User: The starting binder is an 85-residue miniprotein: NSSSSSIEEDVEAMAEYFPVRRRMLMELPDFDSDKFVRHLFRLREIFKRLSPEMKKAFKILVEELLSIELGPEVGKFIKEELLKE
Its target is TATA-box-binding protein: MAEQGLEGSQPVDLKKHPSGIVPTLQNIVSTVNLDCKLDLKAIALQARNAEYNPKRFAAVIMRIREPKTTALIFASGKMVCTGAKSEQQSKLAARKYARIIQKLGFPAQFKDFKIQNIVGSCDVKFPIRLEGLAYSHGAFSSYEPELFPGLIYRMKQPKIVLLIFVSGKIVLTGAKVRGETYEAFENIYPVLTEFRKNQQWPIEINTIFGGSCNSLQSGEKQPSASSARMMLLAFGGSNIRLLFVAINVVRVGISISRAKP

Folding the sequences together gives this model.
């Protein structure tokens, strides 16, 4: 099973990955219930690789080198494991943290282990016309380059969030199994190729045929914010609008004099 | 004006949020837990400076951001733990 990709070793299995590209798993987030109450101050005093500052964050932050990971450990006995590069490594790391807690004298169990998120990435090796993609796929896309240089694509099936950059670099997040990461990439790949950026603008396509009689400039793109920002603007509470306007004033980069009040 | 100092602090605090959000999203493909934890602490510092109304909006923003990083269940949980009053 080729879970870490095939870079530099063997040809990509085109039956599994028709694009010829296999996203690399970059981060696995998992949880487990240690099913006991924990004295976090005691853990921080006894463990060599633990940090605890409850004024900043109510969790012990613990690290191990192999698999290289970080655990967030809560007094309730809930634990979050981050940083592993595979599901197997995440589970192994979580078990090592549970063993450390047991050795410190707590009756830690290993209950309800669950993979909560998989982050993958890849590079299609060509630039992408994000404005065109966002316009064509507006129902799924949030693209506001002043706030974030990537297009945020919210795929419905599988339910995956993609970050798509002009460079051709792609980030995929939201999967609970790696097959969802792979499927989402295969689904987006034809769209990426359709919006491949060239060195010259395709103005003749826009003006000669499709755009001459129906080029509604007002509807072609949304200079849309990220999903969070778009939600804030769409729901429009006066305090939230004032906050958005005030942020622009503080930054000076987006002049309120150019925005409609 | 007590209201004006609260508004000015909200503006300054939120201006600090967007650079943090940008960095966290840019770092997704090269996840580094030390950087991630430092960003959590920074989000907590921003939160503490916000007015009660802006704190509600900020919780929504942070939950969405953390859900992208950690998944919806963990993102919600960490937001609740991080942004306690």
């Amino acid at each position: 099973m080729a879970e870490q990709g095939l870079e530099g070793s063997q040809p990509v299995d085109l039956k599994k990955h028709p694009s010829g590209i296999v996203p690399t798993l970059q981060n696995i987030v998992s949880t487990v219930n240690l099913d006991c109450k924990l004295d976090l101050k005691a853990i921080a005093l006894q463990a060599r690789n633990a940090e605890y500052n409850p004024k900043r964050f109510a969790a012990v932050i613990m690290r191990i080198r192999e698999p290289k990971t970080t655990a967030l450990i809560f007094a309730s006995g809930k634990m979050v494991c981050t940083g592993a590069k595979s599901e197997q490594q995440s589970k192994l790391a979580a078990r090592k943290y549970a063993r450390i807690i047991q050795k410190l004298g707590f009756p830690a169990q290993f209950k309800d282990f669950k993979i909560q998120n998989i982050v993958g990435s890849c590079d299609v090796k060509f630039p992408i016309r994000l404005e065109g993609l966002a316009y064509s796929h507006g129902a799924f896309s949030s693209y506001e380059p002043e706030l974030f240089p990537g297009l945020i694509y919210r795929m419905k099936q599988p339910k995956i969030v993609l970050l798509i950059f002009v460079s051709g670099k792609i980030v995929l997040t939201g999967a609970k199994v790696r097959g969802e990461t792979y499927e989402a990439f295969e689904n987006i790949y034809p769209v990426l190729t359709e919006f491949r950026k060239n060195q010259q603008w395709p103005i003749e396509i826009n003006t000669i045929f499709g755009g001459s009689c129906n080029s509604l400039q007002s509807g072609e793109k949304q200079p849309s914010a990220s999903s969070a920002r778009m939600m804030l603007l769409a729901f429009g509470g006066s305090n939230i609008r004032l906050l958005f306007v005030a942020i622009n004033v503080v930054r000076v980069g987006i002049s309120i004099s150019r925005a409609k009040p | 004006n007590s209201s004006s100092s609260s508004i000015e602090e909200d503006v300054e605090a939120m201006a600090e949020y967007f650079p943090v959000r940008r960095r966290m999203l840019m770092e997704l493909p090269d996840f580094d837990s030390d950087k991630f934890v430092r960003h959590l602490f920074r989000l907590r510092e921003i939160f503490k400076r916000l007015s009660p109304e802006m704190k509600k909006a900020f919780k929504i923003l942070v939950e969405e951001l953390l859900s992208i990083e950690l998944g919806p269940e963990v993102g919600k949980f960490i937001k609740e733990e991080l942004l306690k009053e």
How does it sit?

Reply: Four binder helices contribute. The first lies against target Phe148, Leu163 and Phe165, the second and fourth meet target Phe57, and the third makes backbone hydrogen bonds to the target's strands. All structures and binding outcomes here are computed, not measured.

User: Mutations are always in the binder, and the partners we name are the target's. The best design so far is the template. Leu25, in helix 1, rests on Phe148 and Leu163. Is leucine 25 to isoleucine likely to harm binding?

Reply: Yes, likely harmful. No reliable pose emerges. Branching near the backbone may fit this hydrophobic patch poorly.

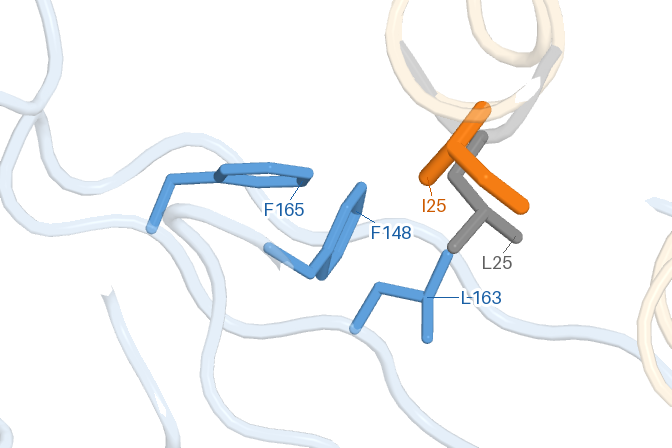
Leucine 25 to isoleucine near Phe148, Leu163 and Phe165, with the old side chain gray, the new orange and target residues blue. Dashes in these pictures mark polar contacts in a single prediction; the text counts only contacts that most of the models share.

User: Glu12, in helix 1, has no lasting partner. Does glutamate 12 to aspartate weaken or strengthen the grip?

Reply: It strengthens the predicted grip and joins the template. The binder shifts, but Asp12 also lacks a partner, so contacts don't explain the gain.

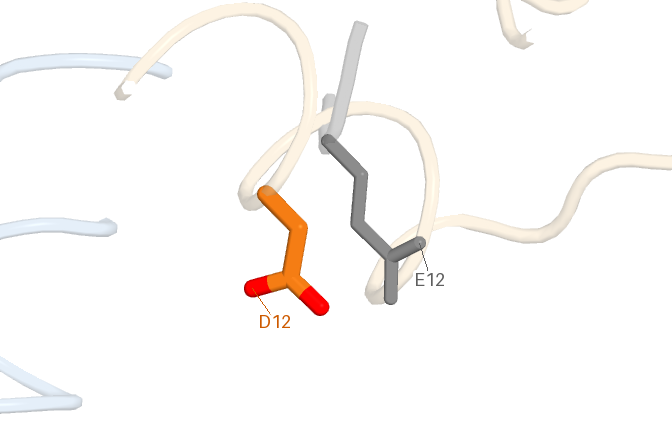
Glutamate 12 to aspartate, with no target residue close enough to draw.

User: Leu25 meets Phe148 and Leu163, while Ile60, in helix 3, meets Asn239 and Leu243. What is your estimate for leucine 25 to isoleucine with isoleucine 60 to glutamine?

Reply: Much weaker binding, by this estimate, with no dependable pose. Polar glutamine may sacrifice hydrophobic packing, though its share isn't isolated.

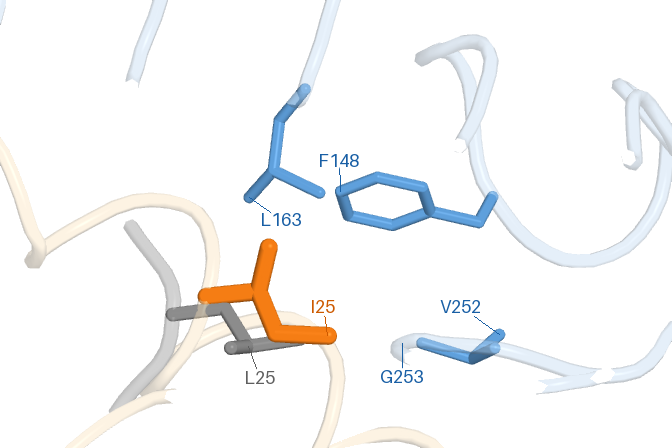
Leucine 25 to isoleucine, with Phe148, Leu163, Val252 and Gly253.

User: True or false: leucine 25 to valine, at that same Phe148 and Leu163 patch, would favor binding.

Reply: False; it is predicted to disfavor binding strongly, and the pose is uncertain. Valine and isoleucine both branch early, suggesting this patch needs leucine's reach and shape.

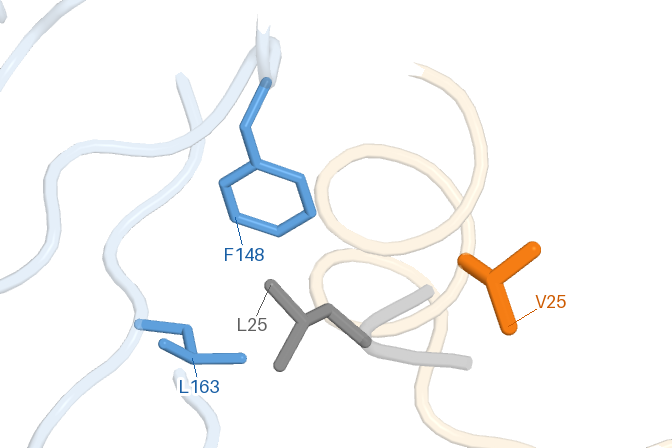
Leucine 25 to valine, laid onto the earlier pose beside Phe148 and Leu163.

User: Met14, in helix 1, leans on Val250. Is methionine 14 to glutamate an improvement?

Reply: No, a predicted step backward. Glu14 only grazes Ala228, and the shifted binder loses packing at Phe18 and Leu25, despite gains elsewhere. A charge probably suits this nonpolar surface poorly.

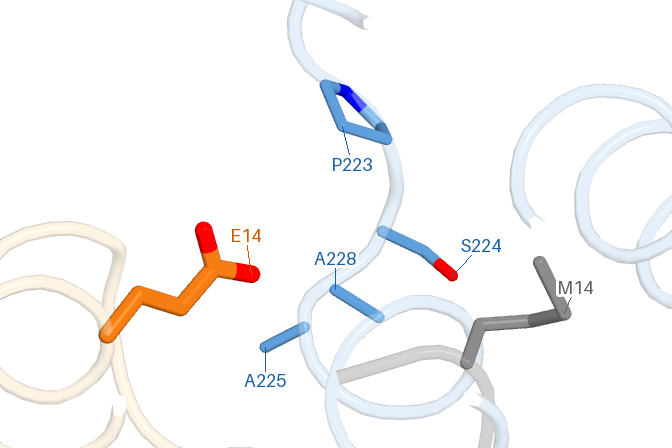
Methionine 14 to glutamate near Pro223, Ser224, Ala225 and Ala228, with the old binder laid onto the new pose.

User: Glu64, in helix 3, has no stable contact in this template. Is glutamate 64 to lysine likely to be harmful?

Reply: Yes, likely very harmful. Lys64 finds no partner, and the pose moves, costing several helix 1 contacts. Nearby Arg154, which pairs with Glu64 in the starting design, may repel lysine.

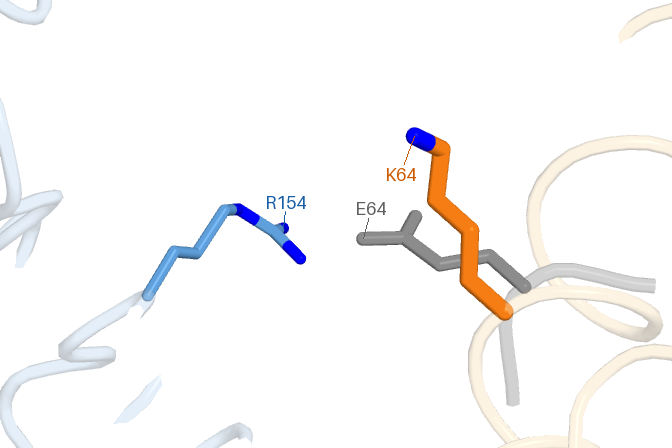
Glutamate 64 to lysine, with Arg154.

User: Ile78, in helix 4, sits against Phe57 and Phe74. Does isoleucine 78 to leucine weaken or strengthen the grip?

Reply: It greatly weakens the predicted grip, leaving no trustworthy pose. The two are equally large, so shape presumably matters against these rings.

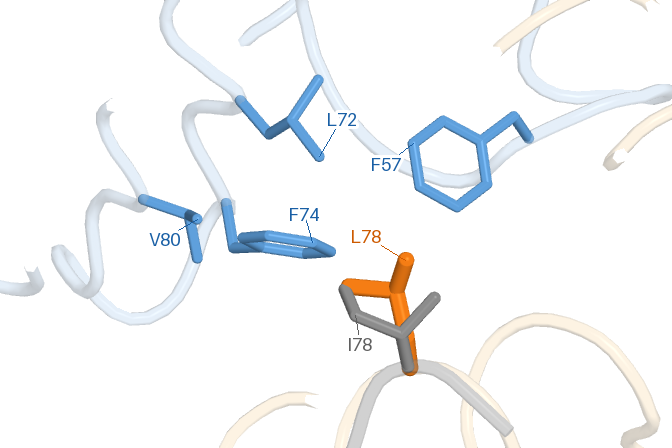
Isoleucine 78 to leucine among Phe57, Leu72, Phe74 and Val80.

User: In helix 1, Ala15 brushes Val250 and Pro29 contacts Val171. What is your estimate for alanine 15 to glutamate with proline 29 to leucine?

Reply: Much stronger binding, by this estimate, and both enter the template. The pose shifts: Leu29 reaches Phe165, Lys169 and Val171, while Glu15 has no steady partner. Fuller hydrophobic packing could explain it, but neither mutation is tested alone.

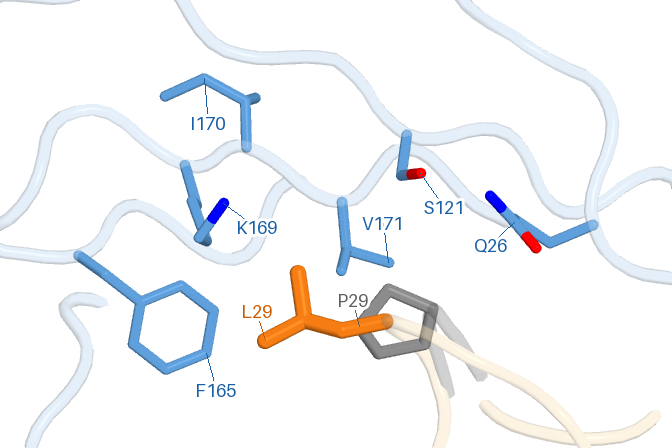
Proline 29 to leucine, with Gln26, Ser121, Phe165, Lys169, Ile170 and Val171.

User: In helix 2, Ser33 hydrogen-bonds to Thr70 and Val37 touches Ile61. True or false: serine 33 to lysine with valine 37 to isoleucine would favor binding.

Reply: False; predicted binding falls sharply. Lys33 lies along Lys68, Thr69 and Thr70 without the hydrogen bond, and Ile37 only skims Ile61, Arg63 and Leu72. Repulsion from Lys68 may contribute, as may the broken Glu64 bridge to Arg154.

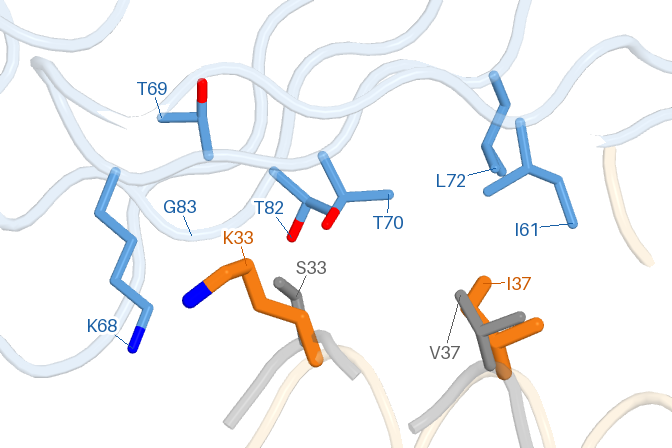
Serine 33 to lysine and valine 37 to isoleucine, near Ile61, Lys68, Thr70 and Leu72.

User: Arg21, in helix 1, grazes Leu147, Phe148 and Ile152, and Glu64 now pairs with Arg154. Is arginine 21 to threonine with glutamate 64 to threonine an improvement?

Reply: No, the prediction is worse. Neither threonine holds a contact. Losing the salt bridge is a plausible cause, though the mutations aren't separated.

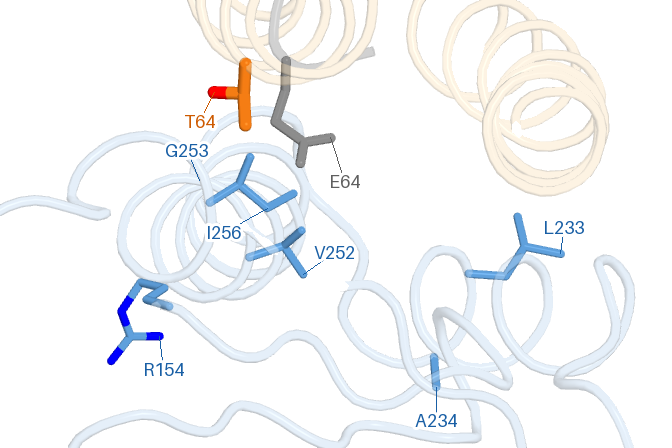
Glutamate 64 to threonine, with Arg154, Leu233, Ala234 and Val252.

User: Ile7, early in helix 1, has no regular partner. Is isoleucine 7 to proline likely to be harmful?

Reply: No, likely beneficial, and the template takes it. In a shifted pose, Pro7 meets Gly237 and the binder's Met54 meets Leu243. Proline is often tolerated where helices begin, and may help seat this end.

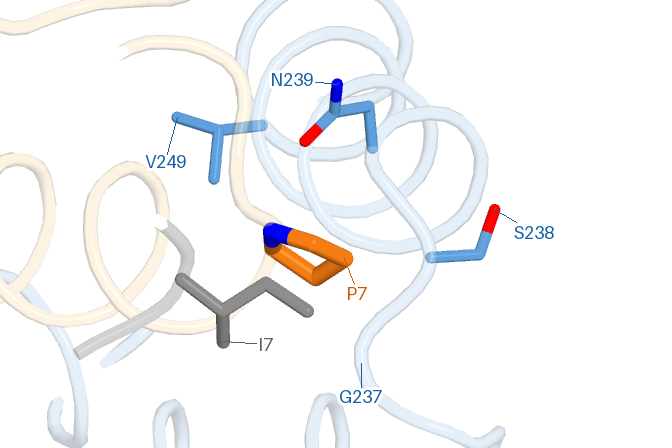
Isoleucine 7 to proline near Gly237, Ser238, Asn239 and Val249.

User: Leu28, in helix 1, covers Val119 and Val171, while Lys84, in the tail, has no firm contact. Does leucine 28 to histidine with lysine 84 to methionine weaken or strengthen the grip?

Reply: It weakens the modelled grip greatly. The binder moves, and neither new residue settles on the target. Polar histidine probably suits those valines poorly, though Met84 could contribute.

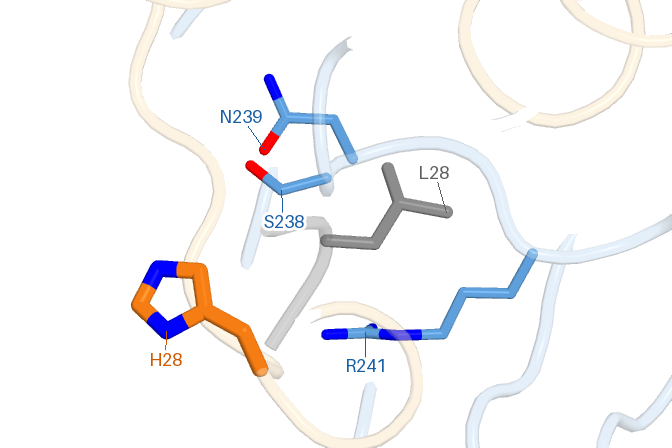
Leucine 28 to histidine near Ser238, Asn239 and Arg241, with the old binder laid onto the new pose.

User: Phe41, in helix 2, lies on Arg56 and Phe57, and the backbone of Glu69, in helix 3, bonds to Asn117. What is your estimate for phenylalanine 41 to tyrosine with glutamate 69 to isoleucine?

Reply: Stronger binding, by this estimate, so both are kept. The pose adjusts, and Ile69 retains the backbone bond. Tyr41 preserves the packing and adds hydrogen bonds to Glu51 and Asn53. Its hydroxyl may explain the gain, but isn't tested separately.

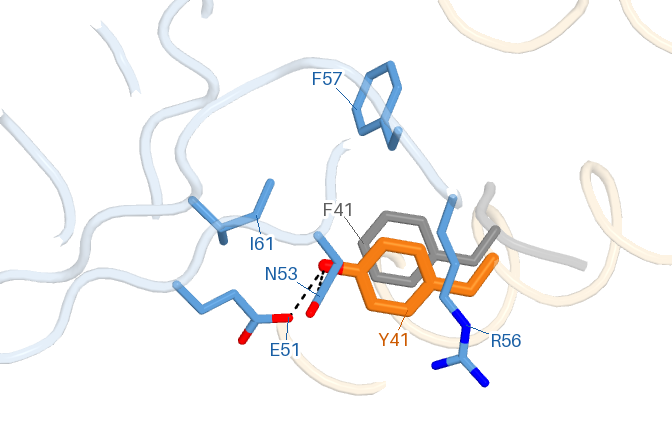
Phenylalanine 41 to tyrosine, with Glu51, Asn53, Arg56, Phe57 and Ile61.

User: Glu73, in helix 4, forms a salt bridge with Lys114 and a hydrogen bond with Gln116. True or false: glutamate 73 to leucine would favor binding.

Reply: False; binding is predicted to suffer badly. The pose changes and Leu73 merely brushes Gln116. Leucine can make neither polar interaction, which probably accounts for the drop.

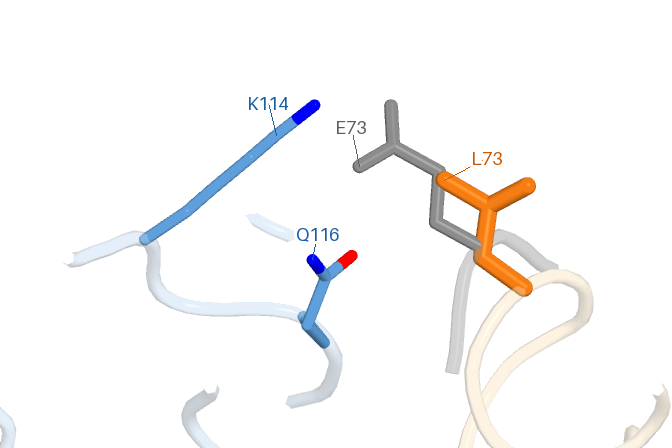
Glutamate 73 to leucine beside Lys114 and Gln116.

User: Leu29 touches Phe165, Lys169 and Val171, and Leu61, in helix 3, touches Ile240. Is leucine 29 to valine with leucine 61 to arginine an improvement?

Reply: No, it is predicted to be on par, and the template stays. The binder resettles with Val29 on Gln26, Arg61 on Phe235 and Leu28 reaching Leu163. New contacts may offset the lost ones.

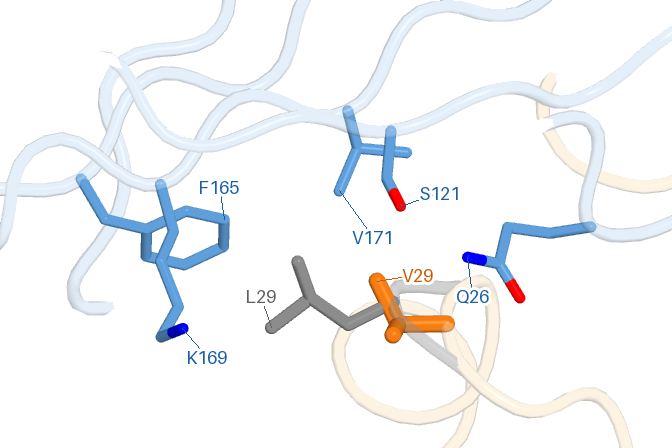
Leucine 29 to valine, with Gln26, Ser121, Phe165, Lys169 and Val171.

User: Asp10, in helix 1, pairs with Arg229. Is aspartate 10 to glutamine likely to be harmful?

Reply: No, likely neutral, and it isn't adopted. Gln10 has no lasting contact, suggesting that this salt bridge adds little.

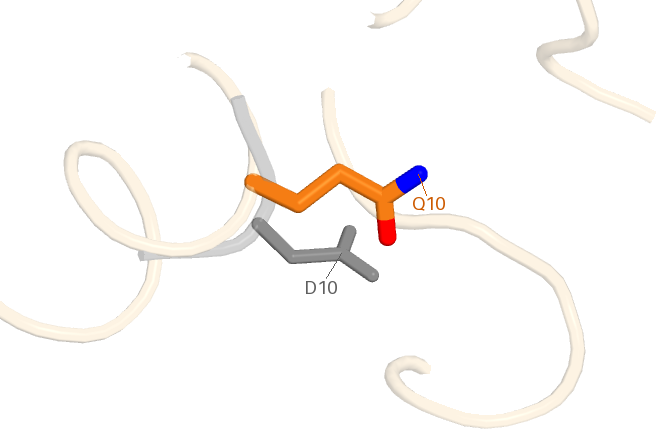
Aspartate 10 to glutamine, with the old binder laid onto the new pose and no target residue close enough to draw.

User: Leu28 spans Val119 and Val171, and Leu61 rests on Ile240. Does leucine 28 to valine with leucine 61 to tyrosine weaken or strengthen the grip?

Reply: It weakens the predicted grip severely. Tyr61 still meets Ile240, but Val28 reaches only Val171, and the binder's Phe31, Ser33 and Leu70 lose contacts. Valine may be too short, although tyrosine's bulk could also matter.

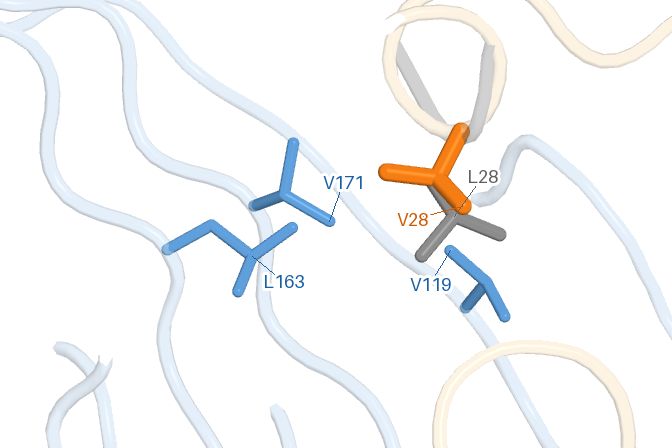
Leucine 28 to valine, with Val119, Leu163 and Val171.

User: Which design is best overall?

Reply: The one carrying Pro7, Asp12, Glu15, Leu29, Tyr41 and Ile69, predicted to bind far better than the start: NSSSSSPEEDVDAMEEYFPVRRRMLMELLDFDSDKFVRHLYRLREIFKRLSPEMKKAFKILVEELLSIILGPEVGKFIKEELLKE
Its modelled interface is confident, with Pro7 now against Arg229 and Glu15 forming a salt bridge with Arg251.

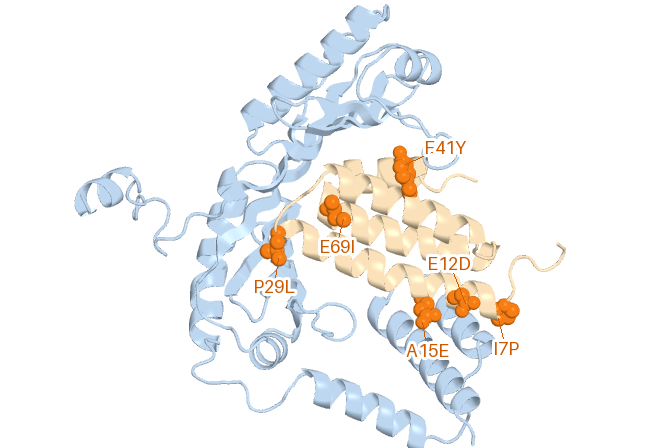
The final complex, with the target pale blue, the binder pale orange and changed side chains as orange spheres.

User: What does this target want from a binder?

Reply: The predictions favor precisely shaped hydrophobic side chains: Leu25 against target Phe148 and Leu163, Ile78 against target Phe57 and Phe74, and nonpolar Met14 on the target's helical surface. They also favor Glu73 beside target Lys114 and Gln116, and probably Glu64 near target Arg154.

Paired mutations give less certain support to Leu28 over the target's valines, a small polar residue at binder position 33, and Tyr41 for both packing and hydrogen bonding. Binder positions 10 and 29 appear more forgiving.

The predictions disfavor early branching at binder position 25, leucine at 78, an acid at 14, a nonpolar residue at 73, and lysine near target Arg154 or, more tentatively, target Lys68.